Researcher: The target is an Asn/Gln amidotransferase domain-containing protein from the Cyanobacteriota/Melainabacteria group: MRTQIRKKEWSPAREIMPLILGKELGDDLSEKEISKLELFEAGLKNGIKKDDTIEAAVTKIVKLALAAEFGPSLVKAQGAAQMVATITRAIMGDAKLRKQALIIIDRLSNE

The starting design is an 89-residue minibinder: SSAERAKNPGRYILDRSMVLFLAQMLENMEKDPDPDEEAVKDLAKMIEMILETKDEFGEEYKDPVEILEKILKKLRKLLKKVRKKAAAQ

The two are predicted to dock like this:
Amino acid sequence: MRTQIRKKEWSPAREIMPLILGKELGDDLSEKEISKLELFEAGLKNGIKKDDTIEAAVTKIVKLALAAEFGPSLVKAQGAAQMVATITRAIMGDAKLRKQALIIIDRLSNE
Amino acid sequence: SSAERAKNPGRYILDRSMVLFLAQMLENMEKDPDPDEEAVKDLAKMIEMILETKDEFGEEYKDPVEILEKILKKLRKLLKKVRKKAAAQ
């Protein structure tokens, strides 16, 4: 089955990942980039719950993005929680990023 | 400016407290007699990504960038040490 990422359709992962990492996605994604985005999207769909607070949802999104891009051991390392919290606060404290995160979380919650 | 964080991901990572957290993570790994090789590798990858965009930072970030470069150099040394120890088993 072809994913939304492979079809170049809108997906939560394609919209959020550049915001978290500041890494723009090109028009043609490598297989490695596709694999990272598919891993991230699976985590989003399975991990974000309707009853999560906005802060909790953003925290999960940040963890999932870092794990998908760099590896799960990064977010399990001692001290990683503070790193994740700092990124979360940056997103929540920026009106544009917060609004984008809220829109995407709302769409994930209604699927 | 705060509006530029989406274009410059290193800006919120270059916050003074963030650089201190990354230095603390390195220190914890250096003190560990058996550091997690994957965690060392993953942290190095993240710092490498941040440093790829260093030319987009203003002069005010010169010192944080230098600290991150030193952390990365130490992480690479640590990774070699961990791999050498694993190979010698």

How does it sit on the target?

Modeller: Every structure and binding outcome here is computed, not measured. Binder helix 4 lies against target F70 and L74, using D42, L43, K45, M46 and M49, and D42 also hydrogen-bonds to the target backbone. On helix 3, F21, M25 and N28 follow the target from Q78 to Q82. The binder's Y12 and M18 both reach target I87.

Researcher: Is E38V in the binder something I'd regret ordering, binding-wise?

Modeller: Probably; predicted binding gets worse. E38, on helix 4, only grazes target S73, and the variant has no reliable placement. So little contact doesn't explain the loss, though valine's poor fit in helices may contribute. The starting design remains the template, the best so far and the basis for the next trial.

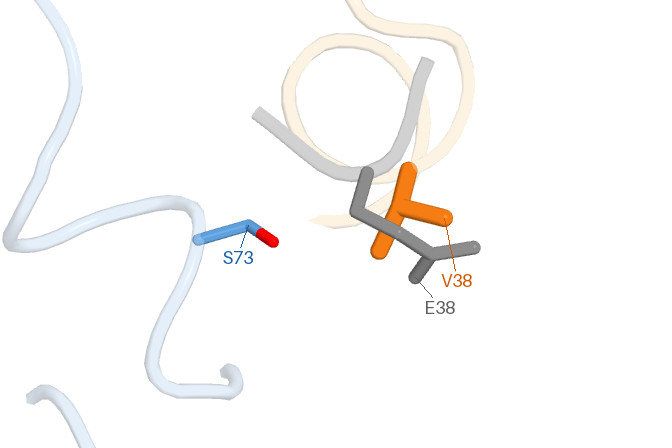
E38V beside target S73, with the old side chain gray, the new one orange and the target blue. These views use one predicted model apiece and draw its polar contacts as dashes; a bond that most other predictions lack is treated as absent in the text.

Researcher: Predict the consequence of R5K with M25I for target engagement.

Modeller: Probably far weaker engagement, with no dependable pose. R5, on helix 1, has no steady target contact, while M25, on helix 3, lies against target G79 and A80. Branched isoleucine may fit those small residues poorly, but the two replacements aren't separated.

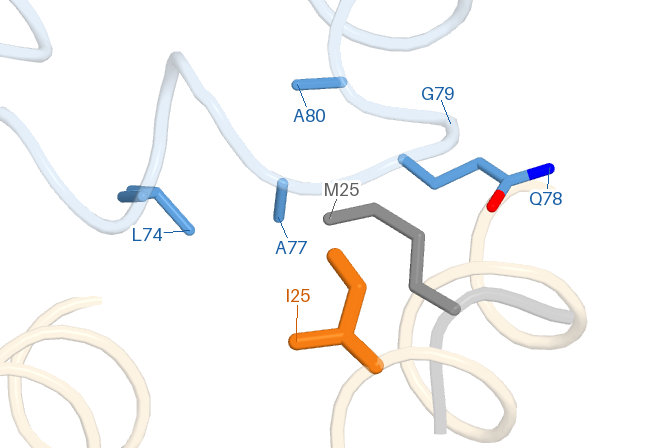
M25I with target G79, A80 and their neighbours.

Researcher: What's D42R likely to do to binding?

Modeller: Likely diminish it greatly. D42 nestles against target F70, G71 and L74 and hydrogen-bonds to the backbone of S73 and L74. Arginine leaves the docking uncertain. A short carboxylate suits exposed backbone NH groups at the start of a helix, and a long, positive side chain presumably cannot stand in for it.

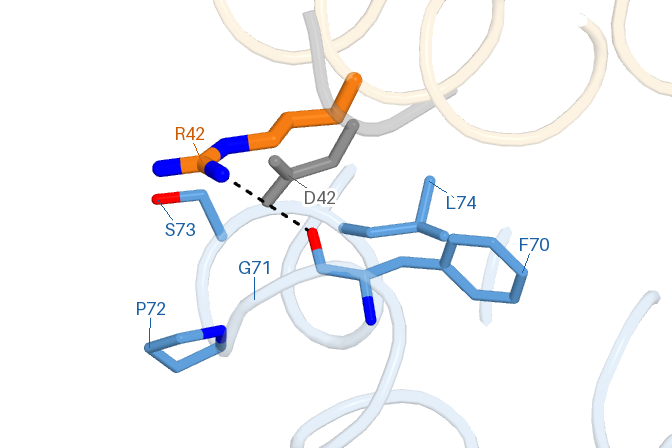
D42R beside target F70 through L74.

Researcher: Up, down, or flat: binding after M46I?

Modeller: Sharply down, in the prediction. M46 reaches from helix 4 into a hydrophobic patch of target L66, F70, L74 and M83. With isoleucine, no clear binding mode emerges. It is hydrophobic too, but may be too short and stiff.

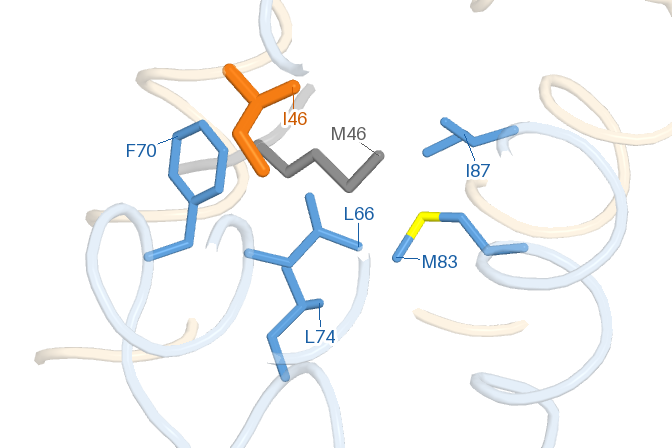
M46I among target L66, F70, L74, M83 and I87.

Researcher: Would I regret ordering M46L?

Modeller: Probably; predicted binding gets much worse, and the binder can't be placed with confidence. Leucine suits helices well, so the shared problem is plausibly shape: both branched side chains lack methionine's flexible reach.

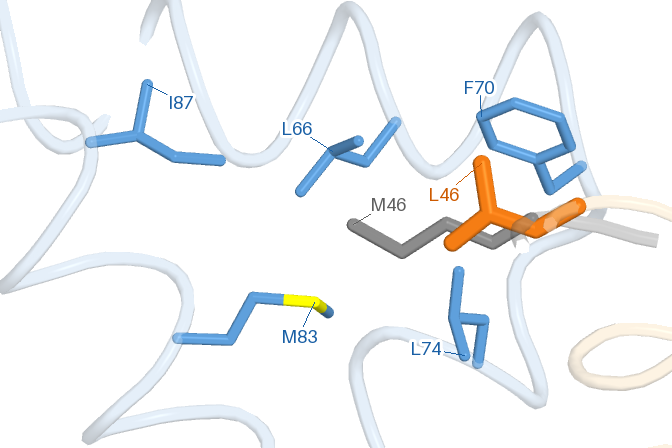
M46L among target L66, F70, L74, M83 and I87.

Researcher: Predict the consequence of Y12F for target engagement.

Modeller: Probably no real change. Y12, on helix 2, hydrogen-bonds to the backbone of target I20 and touches I87 and A90. Phenylalanine lacks the hydroxyl and only brushes A90, while binder P9 loses contact with target G22. Those contacts appear dispensable here, but without a gain the template keeps tyrosine.

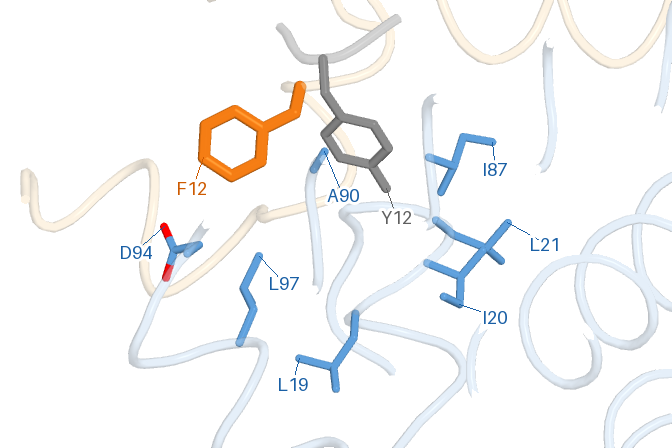
Y12F with target residues including I20, I87 and A90.

Researcher: What are R5K and M25E together likely to do to binding?

Modeller: Likely diminish it severely, leaving no trustworthy pose. Glutamate brings a charge to where M25 covers target G79 and A80, which could be costly to bury. Both M25 trials include R5K, however, so I can't blame position 25 alone.

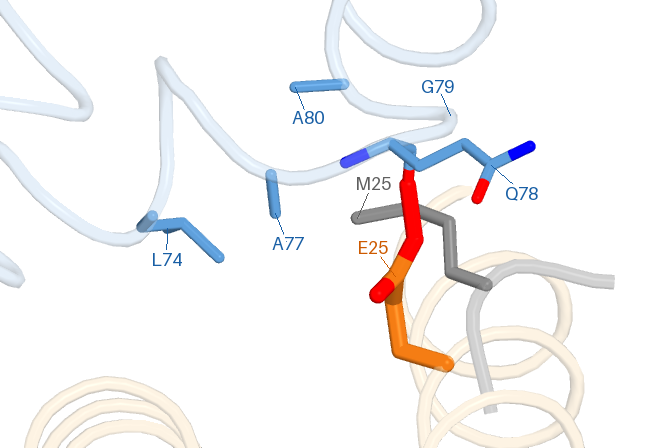
M25E with target G79, A80 and their neighbours.

Researcher: Up, down, or flat: binding after D42H?

Modeller: Far down, by prediction. The arrangement that aspartate makes with the backbone of target S73 and L74 gives way to an uncertain pose. Histidine can hydrogen-bond, but its bulkier, mostly neutral ring probably matches this site poorly.

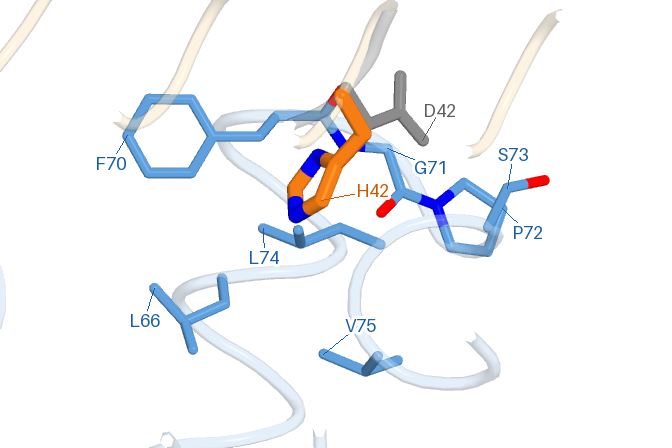
D42H laid onto the earlier design's pose, with target L66 and F70 through V75.

Researcher: Is S2K an order I'd regret, binding-wise?

Modeller: Not really; predicted binding is about the same. Neither serine nor lysine at this helix 1 position touches the target consistently, which fits the outcome. The replacement isn't carried forward.

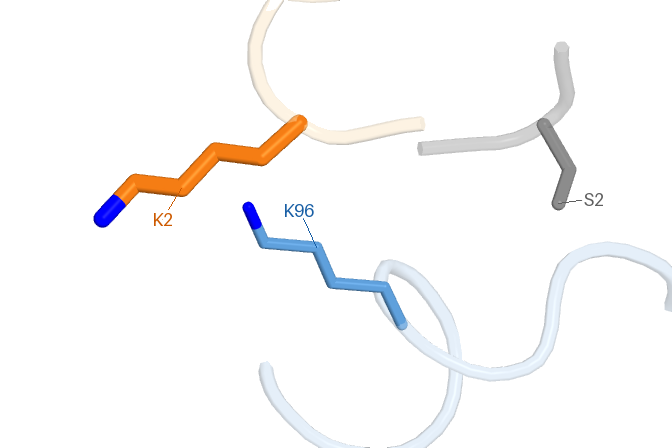
S2K with target K96, the old binder laid onto the new pose.

Researcher: Predict how F21Y with D42T affects target engagement.

Modeller: Probably much weaker engagement, without a convincing pose. In the template, F21 on helix 3 rests on target Q82, and D42 bonds to the target backbone. Losing that carboxylate could suffice, judging by the other D42 trials, but tyrosine's share is unknown.

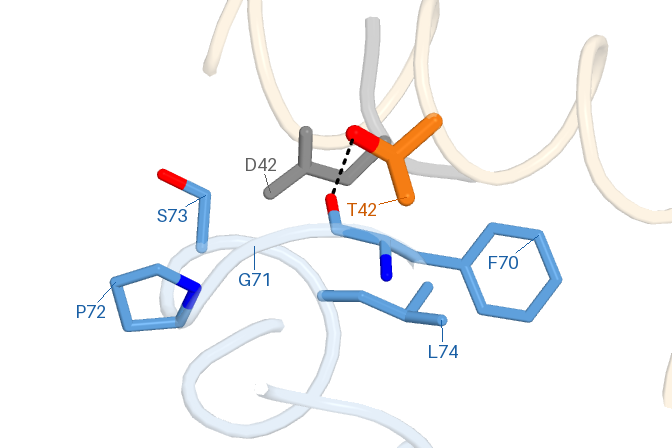
D42T beside target F70 through L74.

Researcher: What's A39Y likely to do to binding?

Modeller: Likely diminish it. A39, on helix 4, sets its methyl group against target S73, whereas the tyrosine variant has no well-defined placement. There may be too little room for a ring.

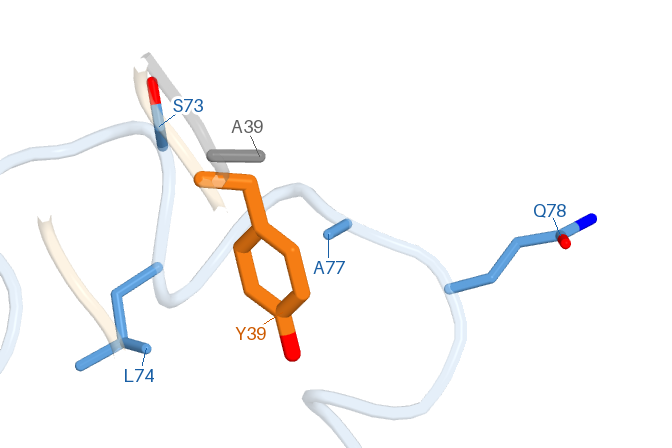
A39Y with target S73, L74, A77 and Q78.

Researcher: Up, down, or flat: binding after A39M?

Modeller: Down, as modelled, and again the docking is unclear. Even a flexible side chain fares worse than alanine beside target S73, suggesting that small size matters here.

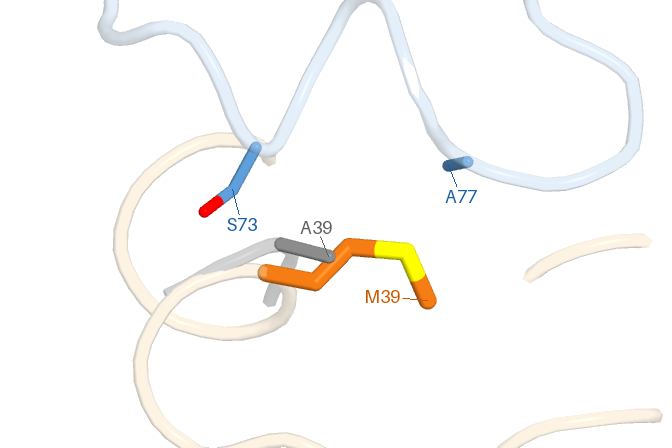
A39M with target S73 and A77.

Researcher: Would I regret ordering M49G?

Modeller: Probably; binding is expected to worsen. M49, on helix 4, leans on target F70, and the glycine variant lacks a reliable pose. Glycine removes the side chain and tends to loosen helices; either could account for the drop.

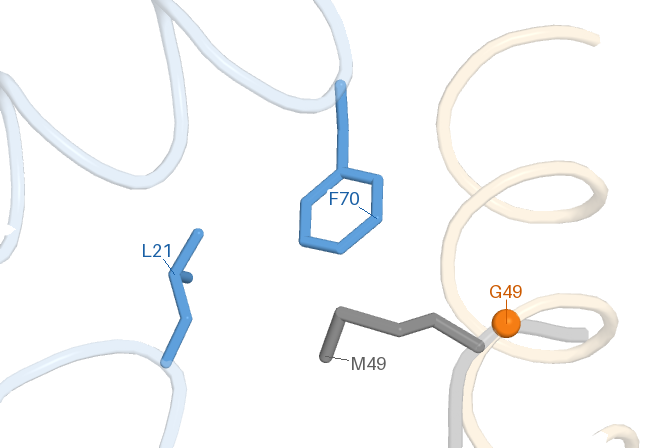
M49G with target L21 and F70.

Researcher: Predict the consequence of F21V for target engagement.

Modeller: Probably far stronger engagement. Phenylalanine contacts only target Q82, while valine meets both Q82 and M83. The smaller hydrophobic side chain may let helix 3 settle more snugly against that target helix. This variant becomes the template.

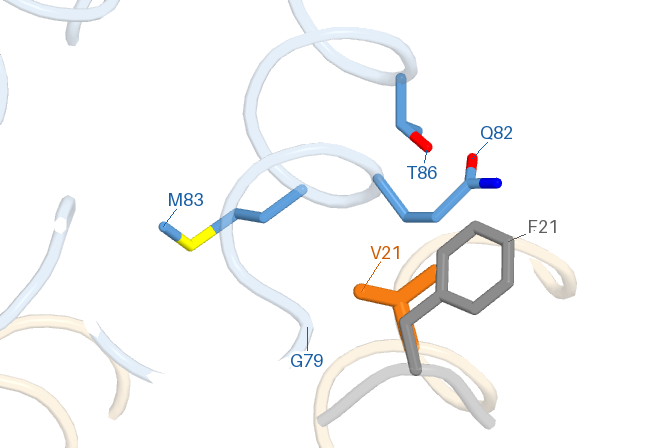
F21V with target G79, Q82, M83 and T86.

Researcher: What's L43V with M46R likely to do to binding?

Modeller: Likely diminish it greatly against the new template. L43 normally touches target L74, and M46 occupies the hydrophobic patch beside it; the variant can't be placed reliably. Burying arginine's charge is a plausible cause, though shortening L43 may also cost packing. Neither replacement is kept.

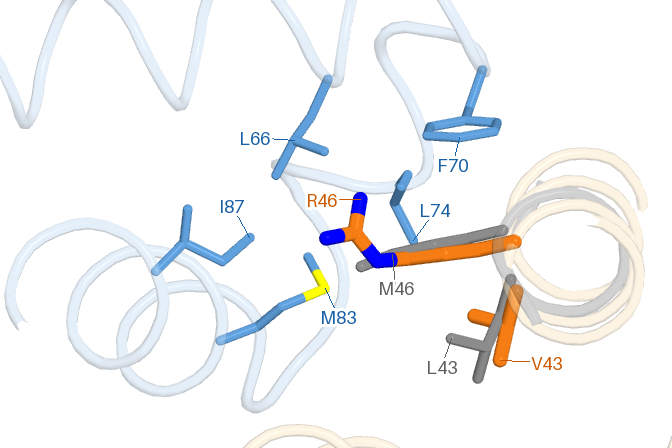
M46R and L43V laid onto the earlier design's pose, with target L66, F70, L74, M83 and I87.

Researcher: Up, down, or flat: binding after M49F?

Modeller: Up, in the prediction. In this template, M49 contacts target L21, K23 and F70. Phenylalanine keeps L21 and F70, and binder D42 regains its hydrogen bond to the backbone of target S73. A rigid aromatic ring may fit those two hydrophobic residues better and steady helix 4. The template now carries F21V and M49F.

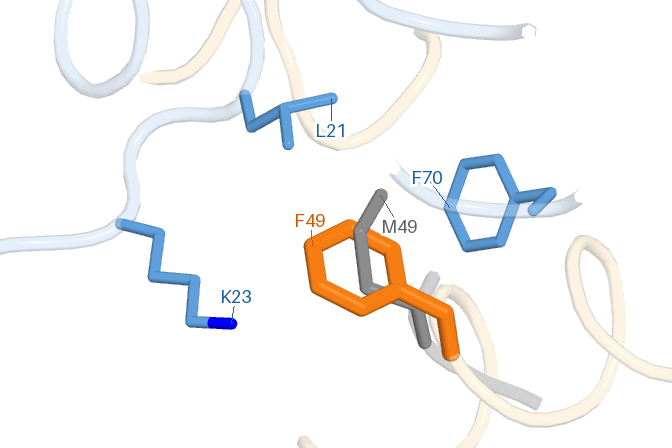
M49F with target L21, K23 and F70.

Researcher: Is D42L something I'd regret ordering?

Modeller: Probably; computed binding gets much worse. Leucine still sits against target F70, G71, S73 and L74, but both backbone hydrogen bonds vanish. Binder K45 also loses target F70, while E38 picks up target S73. Since leucine roughly resembles aspartate in shape, this points to the carboxylate as the important feature. D42 stays.

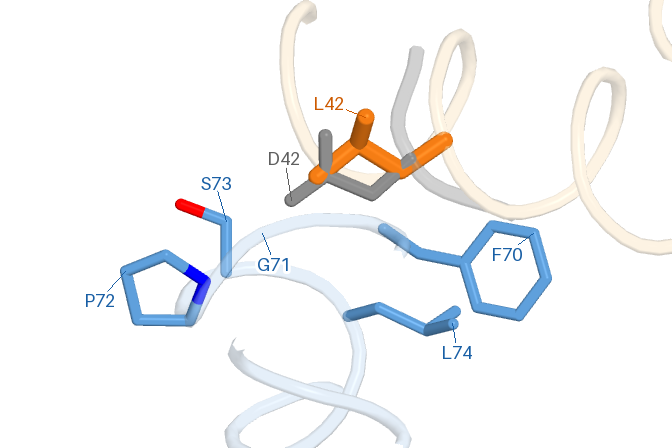
D42L beside target F70 through L74.

Researcher: Predict the consequence of M18D with M29L for target engagement.

Modeller: Probably stronger engagement. M18, in a binder loop, covers target M83, T86 and I87, whereas aspartate only skims T86. On helix 3, M29 grazes target A77, and leucine has no steady contact. Elsewhere, binder Y12, R16 and L22 gain contacts with target L19, A90 and M83 respectively, while A39 leaves target S73. The benefit may come from that resettling, but neither replacement can be credited alone. Both enter the template.

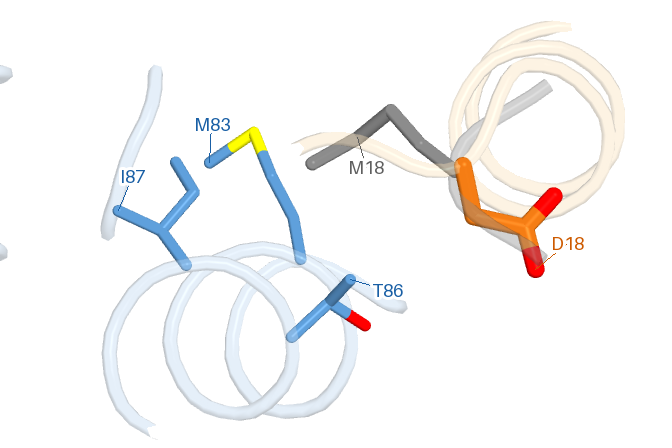
M18D with target M83, T86 and I87.

Researcher: Which design comes out best overall?

Modeller: The one carrying M18D, F21V, M29L and M49F, which ranks far above the start and has a confidently predicted interface: SSAERAKNPGRYILDRSDVLVLAQMLENLEKDPDPDEEAVKDLAKMIEFILETKDEFGEEYKDPVEILEKILKKLRKLLKKVRKKAAAQ

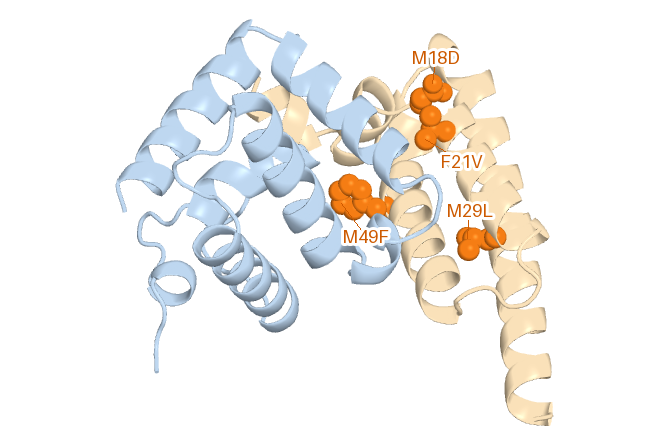
The whole final complex, with the target pale blue, the binder pale orange and side chains that differ from the start as orange spheres.

Researcher: What does this target want from a binder?

Modeller: The predictions favor a polar anchor surrounded by well-fitted hydrophobic side chains. On binder helix 4, that means aspartate at 42 for the backbone of target S73 and L74, and methionine at 46 for target F70, L74 and M83. Phenylalanine is preferred at 49, against target F70, with binder L43 and K45 packing alongside.

On helix 3, they favor compact valine over phenylalanine at 21, where it joins L22 and M25 around target M83. Keeping M25 and L43, and adopting D18 with L29, are supported only by paired replacements. Binder Y12 bonds to the backbone of target L19 in the best design, although phenylalanine is tolerated there in the starting design, as is lysine at 2.

The predictions argue against replacing D42, branching at 46, bulk at 39, valine at 38 and glycine at 49, and more tentatively against charge at 25 or 46.